# Designing a minibinder against guanylate kinase

The target is guanylate kinase from Pseudomonadota.

Target sequence: MAAGQDVILEIDWQGAQQVRDQMPEAVSIFILPPSRDELERRLASRGTDEHAVIARRMRDAVSEMTHYHEYDYLVVNDDFTTALQELQSLVISRRLSRPVMSERHAPLLAALLSQAPAVE

Starting binder sequence: MPKSAREALIELAIKAARRSDNPEGGLILVKSTAPGDPDSDEYEEQRQLQELLKEFMMTLSNGTMFTEDEGELRVYTASPARRRQ

Predicted complex (target, then binder):
């Protein structure tokens, strides 16, 4: 099957801006934690990290999250199965976009739009 | 912020997404709140994100994922053969 290859690029907000400048059709997704308390808990591995390290990680995370409005979609990573299904839905939605579907079904569209006389 | 590594990663990802024989393919940018710390320390946020993204990639036919870790480009592909580290 000659299906197209989807490419996932994990990159920070500065890189995402650079990609959008070169490929505005790219779809961007920001994956969010389910709450600030849960994020902080997840950033504290094994419980051995110093408070300063955890605080730095929180500052970095918040700094990245302030750019959420630059992304096309937001997905909350709480329930794994739900988050996975939402990511899959976004890929399917992209593949259904008019530019993609117009190219894939160009012969069908040409046939449907034919000005051939109606058959009696 | 190493310019050459980020720019190389972006160039490779765009090239892969724009292959002339790849009409249904597209580029999907992903970011999260996981820190990019080097390490053998596993943060639960990083673990959950990587688990999610790897499963996401595996559900895509012929999916490819580009990521950057401490200035190193990493490439993952959906493959029926198990990959060893």
């Amino acid at each position: 099957m000659a299906a197209g290859q989807d490419v996932i690029l994990e990159i920070d907000w500065q890189g995402a801006q650079q990609v959008r400048d070169q490929m505005p059709e790219a779809v961007s997704i920001f994956i969010l934690p389910p709450s600030r308390d849960e994020l902080e808990r997840r950033l504290a591995s094994r419980g051995t990290d110093e408070h300063a390290v955890i605080a730095r990680r929180m500052r970095d995370a918040v700094s990245e999250m302030t750019h959420y409005h630059e992304y096309d979609y937001l997905v909350v990573n709480d329930d794994f199965t739900t988050a996975l299904q939402e990511l899959q839905s976004l890929v399917i939605s992209r593949r259904l976009s008019r530019p993609v579907m117009s190219e894939r079904h160009a012969p069908l569209l040409a046939a449907l739009l034919s000005q051939a006389p109606a058959v009696e | 912020m190493p310019k050459s590594a980020r720019e190389a990663l972006i160039e490779l990802a765009i090239k892969a997404a724009r292959r002339s024989d790849n009409p249904e393919g597209g580029l999907i940018l992903v970011k999260s709140t996981a820190p990019g710390d080097p390490d053998s320390d596993e943060y639960e946020e990083q673990r959950q994100l990587q688990e999610l993204l790897k499963e996401f990639m595996m559900t895509l036919s012929n999916g490819t994922m580009f990521t950057e870790d401490e200035g190193e480009l990493r490439v993952y592909t959906a493959s029926p053969a198990r990959r060893r580290q």

Nothing here is measured in a lab: structures and effects alike are computed predictions.

1. Problem: How would you characterise the impact of the binder substitution S61→P on the bound state? Solution: The bound state is predicted to be stabilised, and this mutant becomes the running best. In its loop, S61 has no lasting target contact, and proline only grazes target R95. That hardly explains the gain, though proline may usefully stiffen the loop.

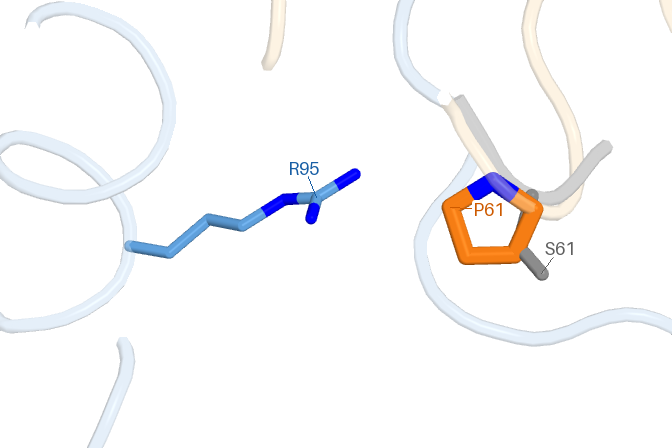
S61→P, with the old side chain in gray, the new one in orange and target R95 in blue. In every panel, a dashed line is a polar contact in that particular model; the text follows the consensus of the predictions, so the two can differ.

2. Problem: How is the thermodynamic favourability of binding affected by F56→Y? Solution: It is predicted to go down, so F56 stays. From the binder's second helix, either ring rests against target I8, L84, L87, Q88 and V91, although binder T59 now loses contact with target Q88. Tyrosine's hydroxyl probably suits this largely nonpolar patch poorly.

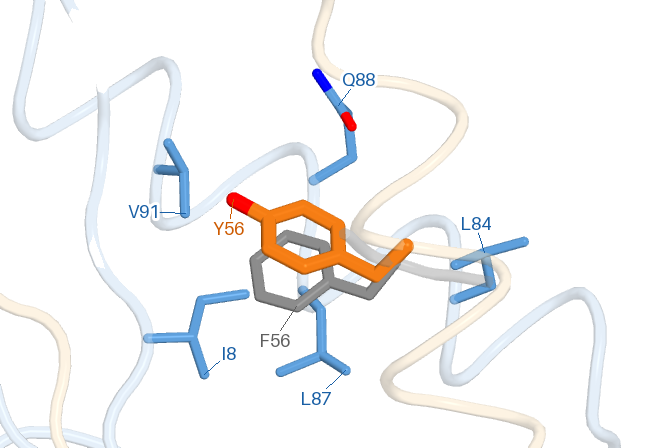
F56→Y among target I8, L84, L87, Q88 and V91.

3. Problem: Does the binder bind the target better with G63→Y? Solution: No, predicted binding is worse, and G63 stays. This loop glycine skims target D6, and the much larger tyrosine merely skims target Q5 and D6. Elsewhere, binder R6 loses contact with target I11, Q14 and G15. The loop may need glycine's backbone freedom.

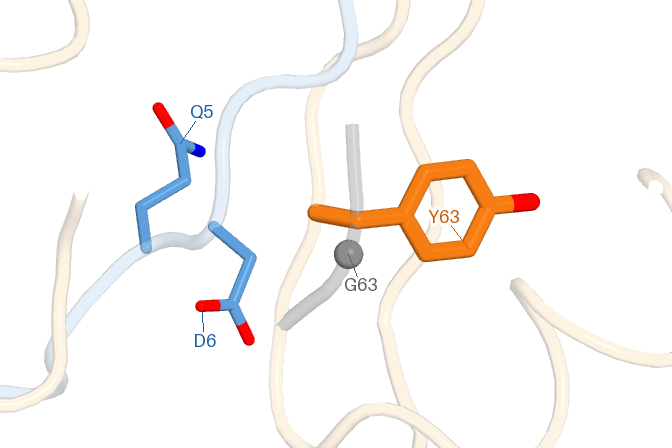
G63→Y beside target Q5 and D6.

4. Problem: Plainly, do F56→N and N62→T together help or harm binding? Solution: They greatly harm predicted binding, and both are dropped. Asparagine at 56 hydrogen-bonds to target Q88 but gives up the ring's contacts with target I8, L84, L87 and V91. Threonine at loop position 62 loosens the contact with target Q5. Lost hydrophobic packing is a likely cause, though the two effects cannot be separated.

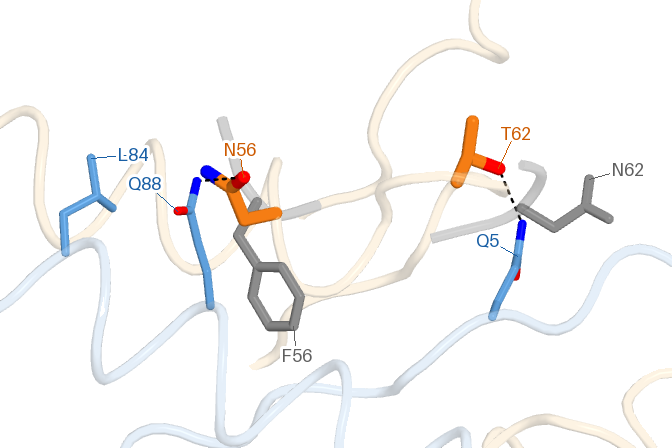
F56→N and N62→T near target Q5, L84 and Q88, with the old binder overlaid on the new pose.

5. Problem: What impact do S20→A and K31→G have on the bound state? Solution: The modelled bound state is stabilised, and both join the running best. Loop position 20 makes no lasting target contact either way. In the binder's first strand, glycine sheds the contacts of K31 with target D12, F30, E64 and Y71 but keeps the backbone hydrogen bonds to target I29 and I31. Binder P35 now meets target D12 and E64, and binder D39 forms a salt bridge with target R56. Removing the lysine may let that neighbouring loop settle, but neither substitution is tested alone.

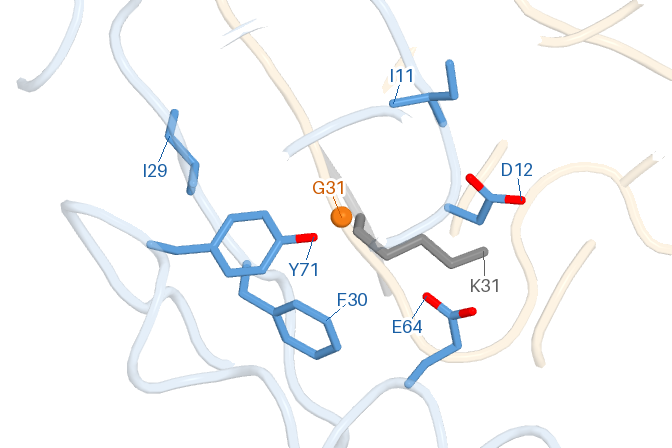
K31→G with target I11, D12, I29, F30, E64 and Y71.

6. Problem: How does E45→D affect the thermodynamic favourability of binding? Solution: It goes down in the prediction, so E45 stays. Near the start of the binder's second helix, E45 touches target L39, R42 and L43, holding that arginine by a salt bridge and a backbone hydrogen bond. Aspartate retains only packing against the arginine. Since the charge is unchanged, reach probably matters.

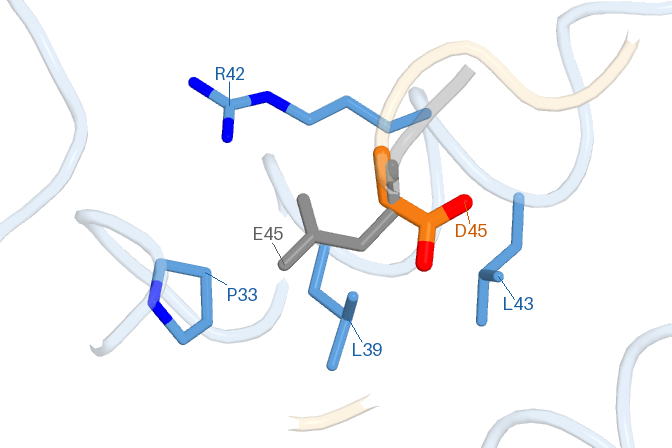
E45→D with target P33, L39, R42 and L43.

7. Problem: Does the binder bind better with G25→L and E42→D? Solution: No, predicted binding is about the same, and neither loop substitution is kept. Leucine turns glancing contacts into packing against target V91 and R94 and a backbone hydrogen bond to target D6, while position 42 loses a faint contact with target S45. Losses elsewhere, including the salt bridge from binder R18 to target E25, may cancel the gains.

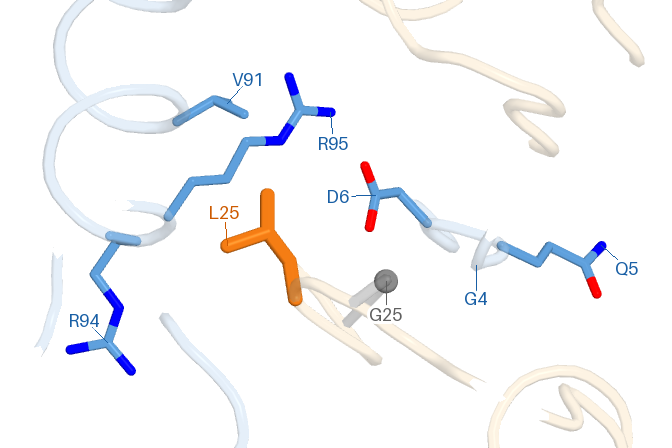
G25→L with target G4, Q5, D6, V91, R94 and R95.

8. Problem: Put plainly, do G26→L and Q46→R help or harm binding? Solution: They are predicted to help, and both enter the running best. In the first strand, leucine keeps the backbone pairing with target V7, adds a backbone hydrogen bond to target D6 and leans on target R95. In the second helix, arginine forms a salt bridge with target E10, which glutamine hardly reaches. The added packing, the charge pairing or both could be responsible.

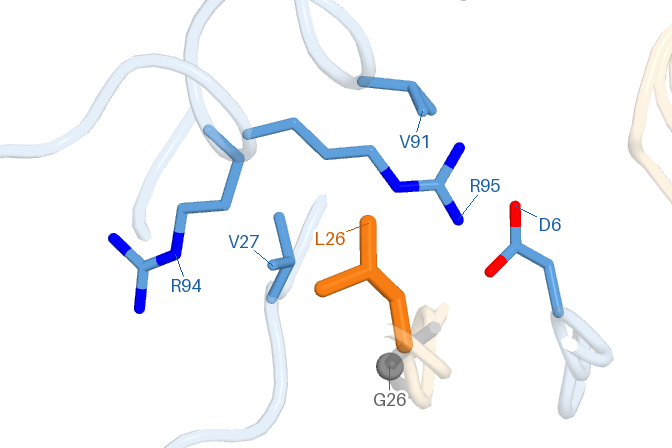
G26→L with target D6, V27, V91, R94 and R95.

9. Problem: How would you characterise the impact of I28→F on the bound state? Solution: Its computed stability is essentially unaltered, so I28 stays. This first-strand position trades contact with target I29 for target D6, I8, V27 and V91, while its backbone remains bonded to target V7 and L9. Either hydrophobic side chain seems adequate, and touching more residues brings no clear benefit.

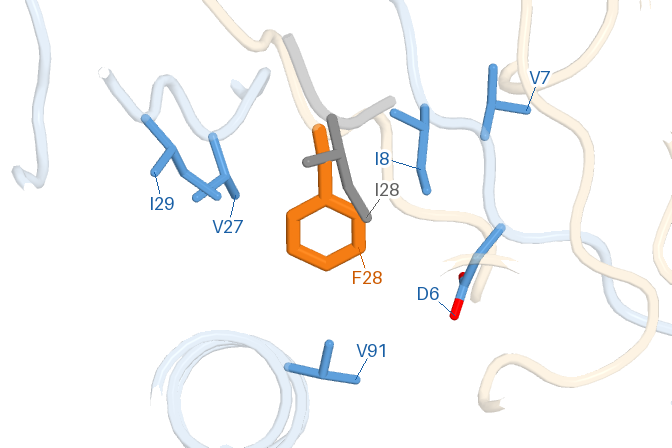
I28→F with target D6, V7, I8, V27, I29 and V91.

10. Problem: How is the favourability of binding affected by P23→T and F56→L? Solution: It is predicted to be about the same, and neither is carried forward. Loop position 23 has no persistent target contact before or after. Leucine at 56 still covers target I8 and L87, exchanging target V91 for L84 and Q88. Alongside the tyrosine and asparagine mutants, this suggests that nonpolar bulk matters more here than an aromatic ring.

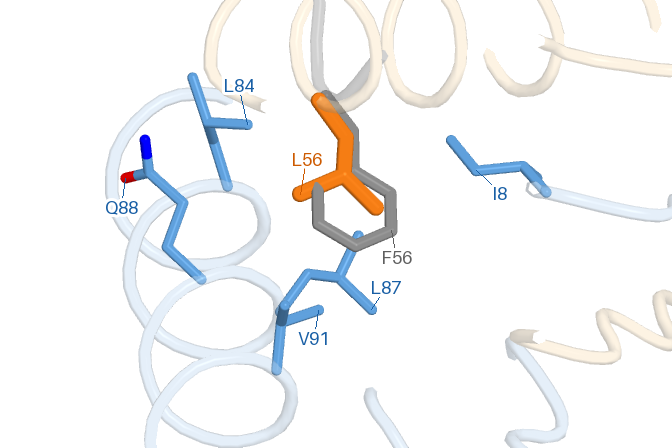
F56→L among target I8, L84, L87, Q88 and V91.

11. Problem: Does the binder bind better with N22→K and V30→I? Solution: No, it is expected to bind about as well, and the running best stands. Lysine at loop position 22 loses asparagine's hydrogen bond to the backbone of target Q5. Isoleucine at strand position 30 shifts its packing from target I31 to E10 and I29. Its backbone bonds to target L9 and I11 survive, which may explain the tolerance.

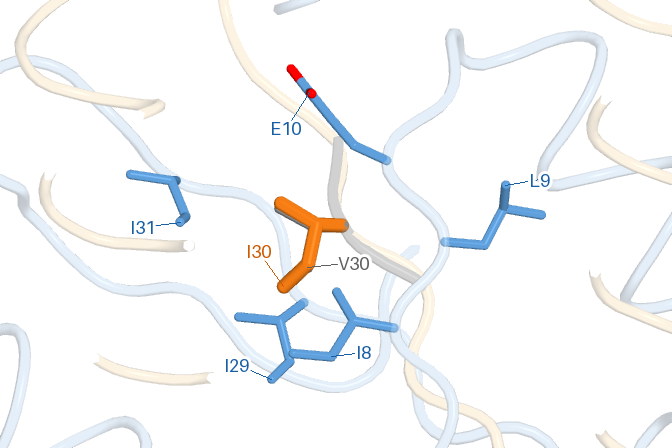
V30→I with target I8, L9, E10, I29 and I31.

12. Problem: In plain terms, do L49→A and P61→H help or harm binding? Solution: Neither, really, according to the prediction, so both are set aside. Alanine in the second helix gives up leucine's packing against target E10 and I31. Histidine at 61 hydrogen-bonds through its backbone to target D6, which proline only brushes. A loss and a gain may balance, or both may matter little.

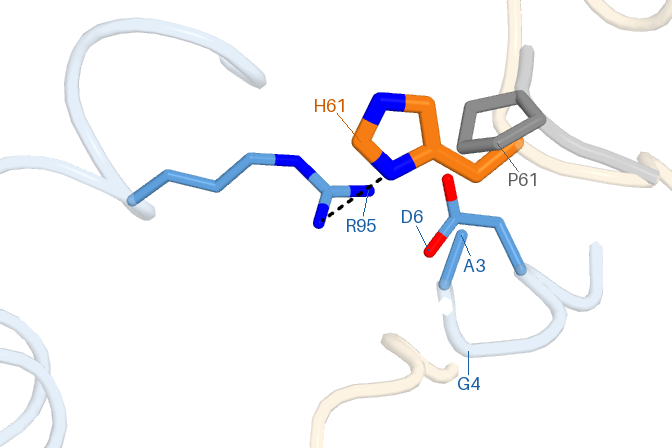
P61→H with target A3, G4, D6 and R95.

13. Problem: What is the impact of S40→Q and N62→T on the bound state? Solution: It is predicted to be destabilised, and both loop substitutions are dropped. Position 40 loses a light touch on target R57, while threonine at 62 stays against target Q5 and adds a hydrogen bond to the backbone of target G4. These contacts do not explain the decline. Both mutants carrying N62→T fare worse, but neither isolates it.

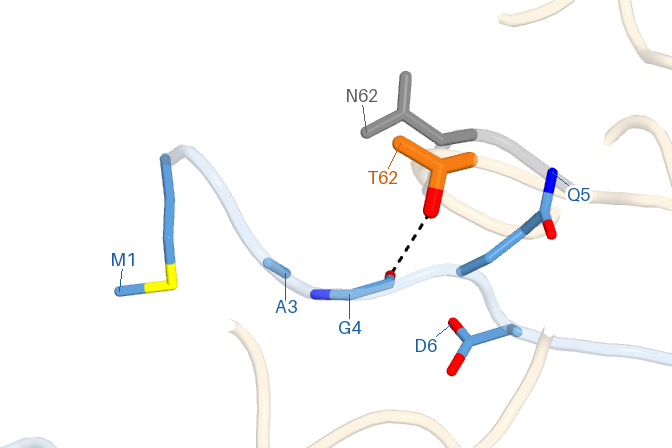
N62→T with target M1, A3, G4, Q5 and D6.

14. Problem: How do L27→V and L60→V affect the thermodynamic favourability of binding? Solution: The computed favourability goes down, so both leucines stay. At strand position 27, valine keeps the backbone pairing with target V27 but no longer reaches target V7. At loop position 60, packing against target D6, I8 and V91 dwindles to slight contact with target V91 and R95. Valine is probably too short at one or both sites.

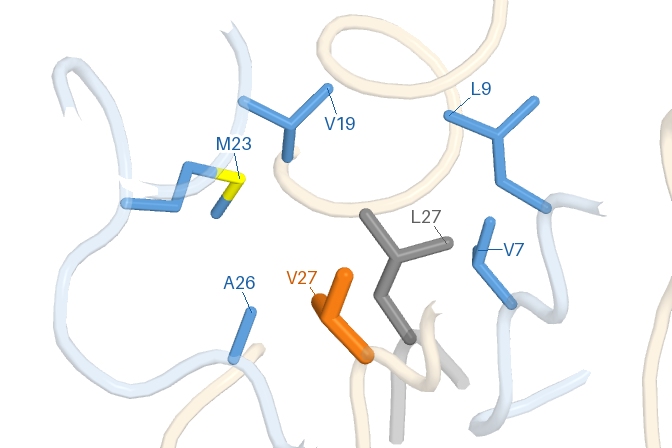
L27→V with target V7, L9, V19, M23 and A26.

15. Problem: Does the binder bind the target better with E45→A and M65→K? Solution: No, modelled binding is worse, and the running best is unchanged. Alanine keeps the backbone bond to target R42 but loses that salt bridge and the contact with target L39. In the second strand, lysine touches target I8 as methionine does and adds a salt bridge to target E10. The E45→D result points toward the missing glutamate, though lysine may contribute.

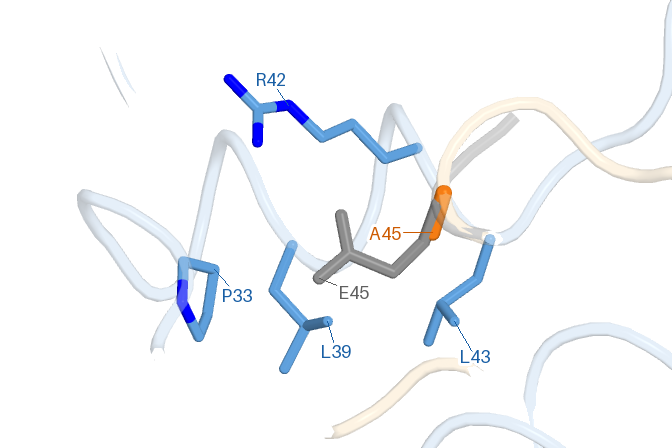
E45→A with target P33, L39, R42 and L43.

16. Problem: Plainly, do L53→P and L60→Q help or harm binding? Solution: They are predicted to harm it severely, and neither is kept. Position 53 shifts its contact from target E10 to I31, and glutamine at 60 makes only glancing contacts where leucine nestles against target D6, I8 and V91. Proline may distort the second helix, and polar glutamine probably replaces leucine poorly, but their shares are unknown.

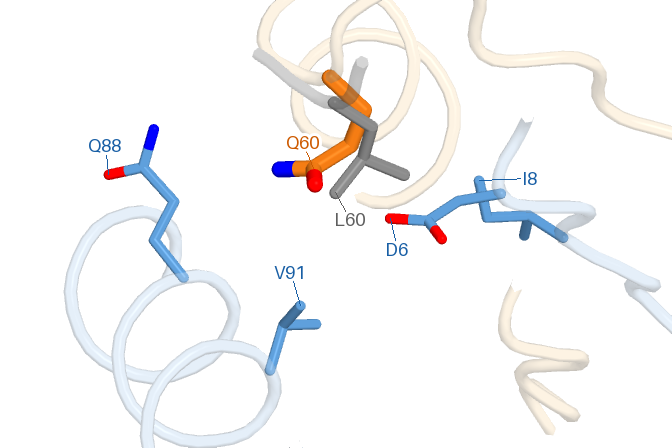
L60→Q with target D6, I8, Q88 and V91.

The best design overall is mutant 8, which carries S20→A, G26→L, K31→G, Q46→R and S61→P. It is predicted to bind far better than the starting design, and its interface is modelled with confidence.

Final binder sequence: MPKSAREALIELAIKAARRADNPEGLLILVGSTAPGDPDSDEYEERRQLQELLKEFMMTLPNGTMFTEDEGELRVYTASPARRRQ

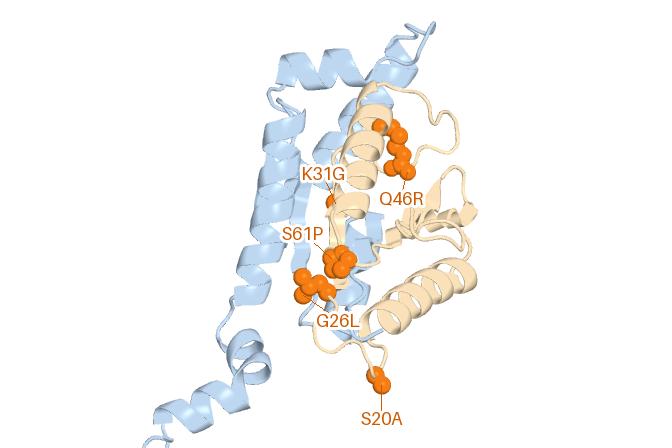
The final complex, with the target in pale blue, the binder in pale orange and side chains that differ from the start as orange spheres.

The predictions favour a binder whose strands pair with the target's backbone. Binder positions 26 to 31 bond to target V7, L9, I11, V27, I29 and I31, while binder T64 and F66 bond to target D6, I8 and E10. Hydrophobic side chains suit binder positions 26 to 30, with some latitude at 28 and 30. The first helix, unchanged throughout, lays binder I10 and I14 against target residues including V19 and M23.

Along the second helix and the loop beyond it, the predictions favour nonpolar bulk facing target I8, L87 and V91: phenylalanine or perhaps leucine at 56, and leucine at 60. They also favour glutamate at 45 to reach target R42, and proline over serine at 61. Leucine at 26, glycine at 31 and arginine at 46, opposite target E10, each belong to a favourable pair of substitutions.

The clearest things to avoid are tyrosine at 56, aspartate at 45 and tyrosine in place of binder G63. Paired substitutions also argue, less directly, against asparagine at 56, alanine at 45, valine at 27, a shorter or polar residue at 60, threonine at 62 and proline within the second helix.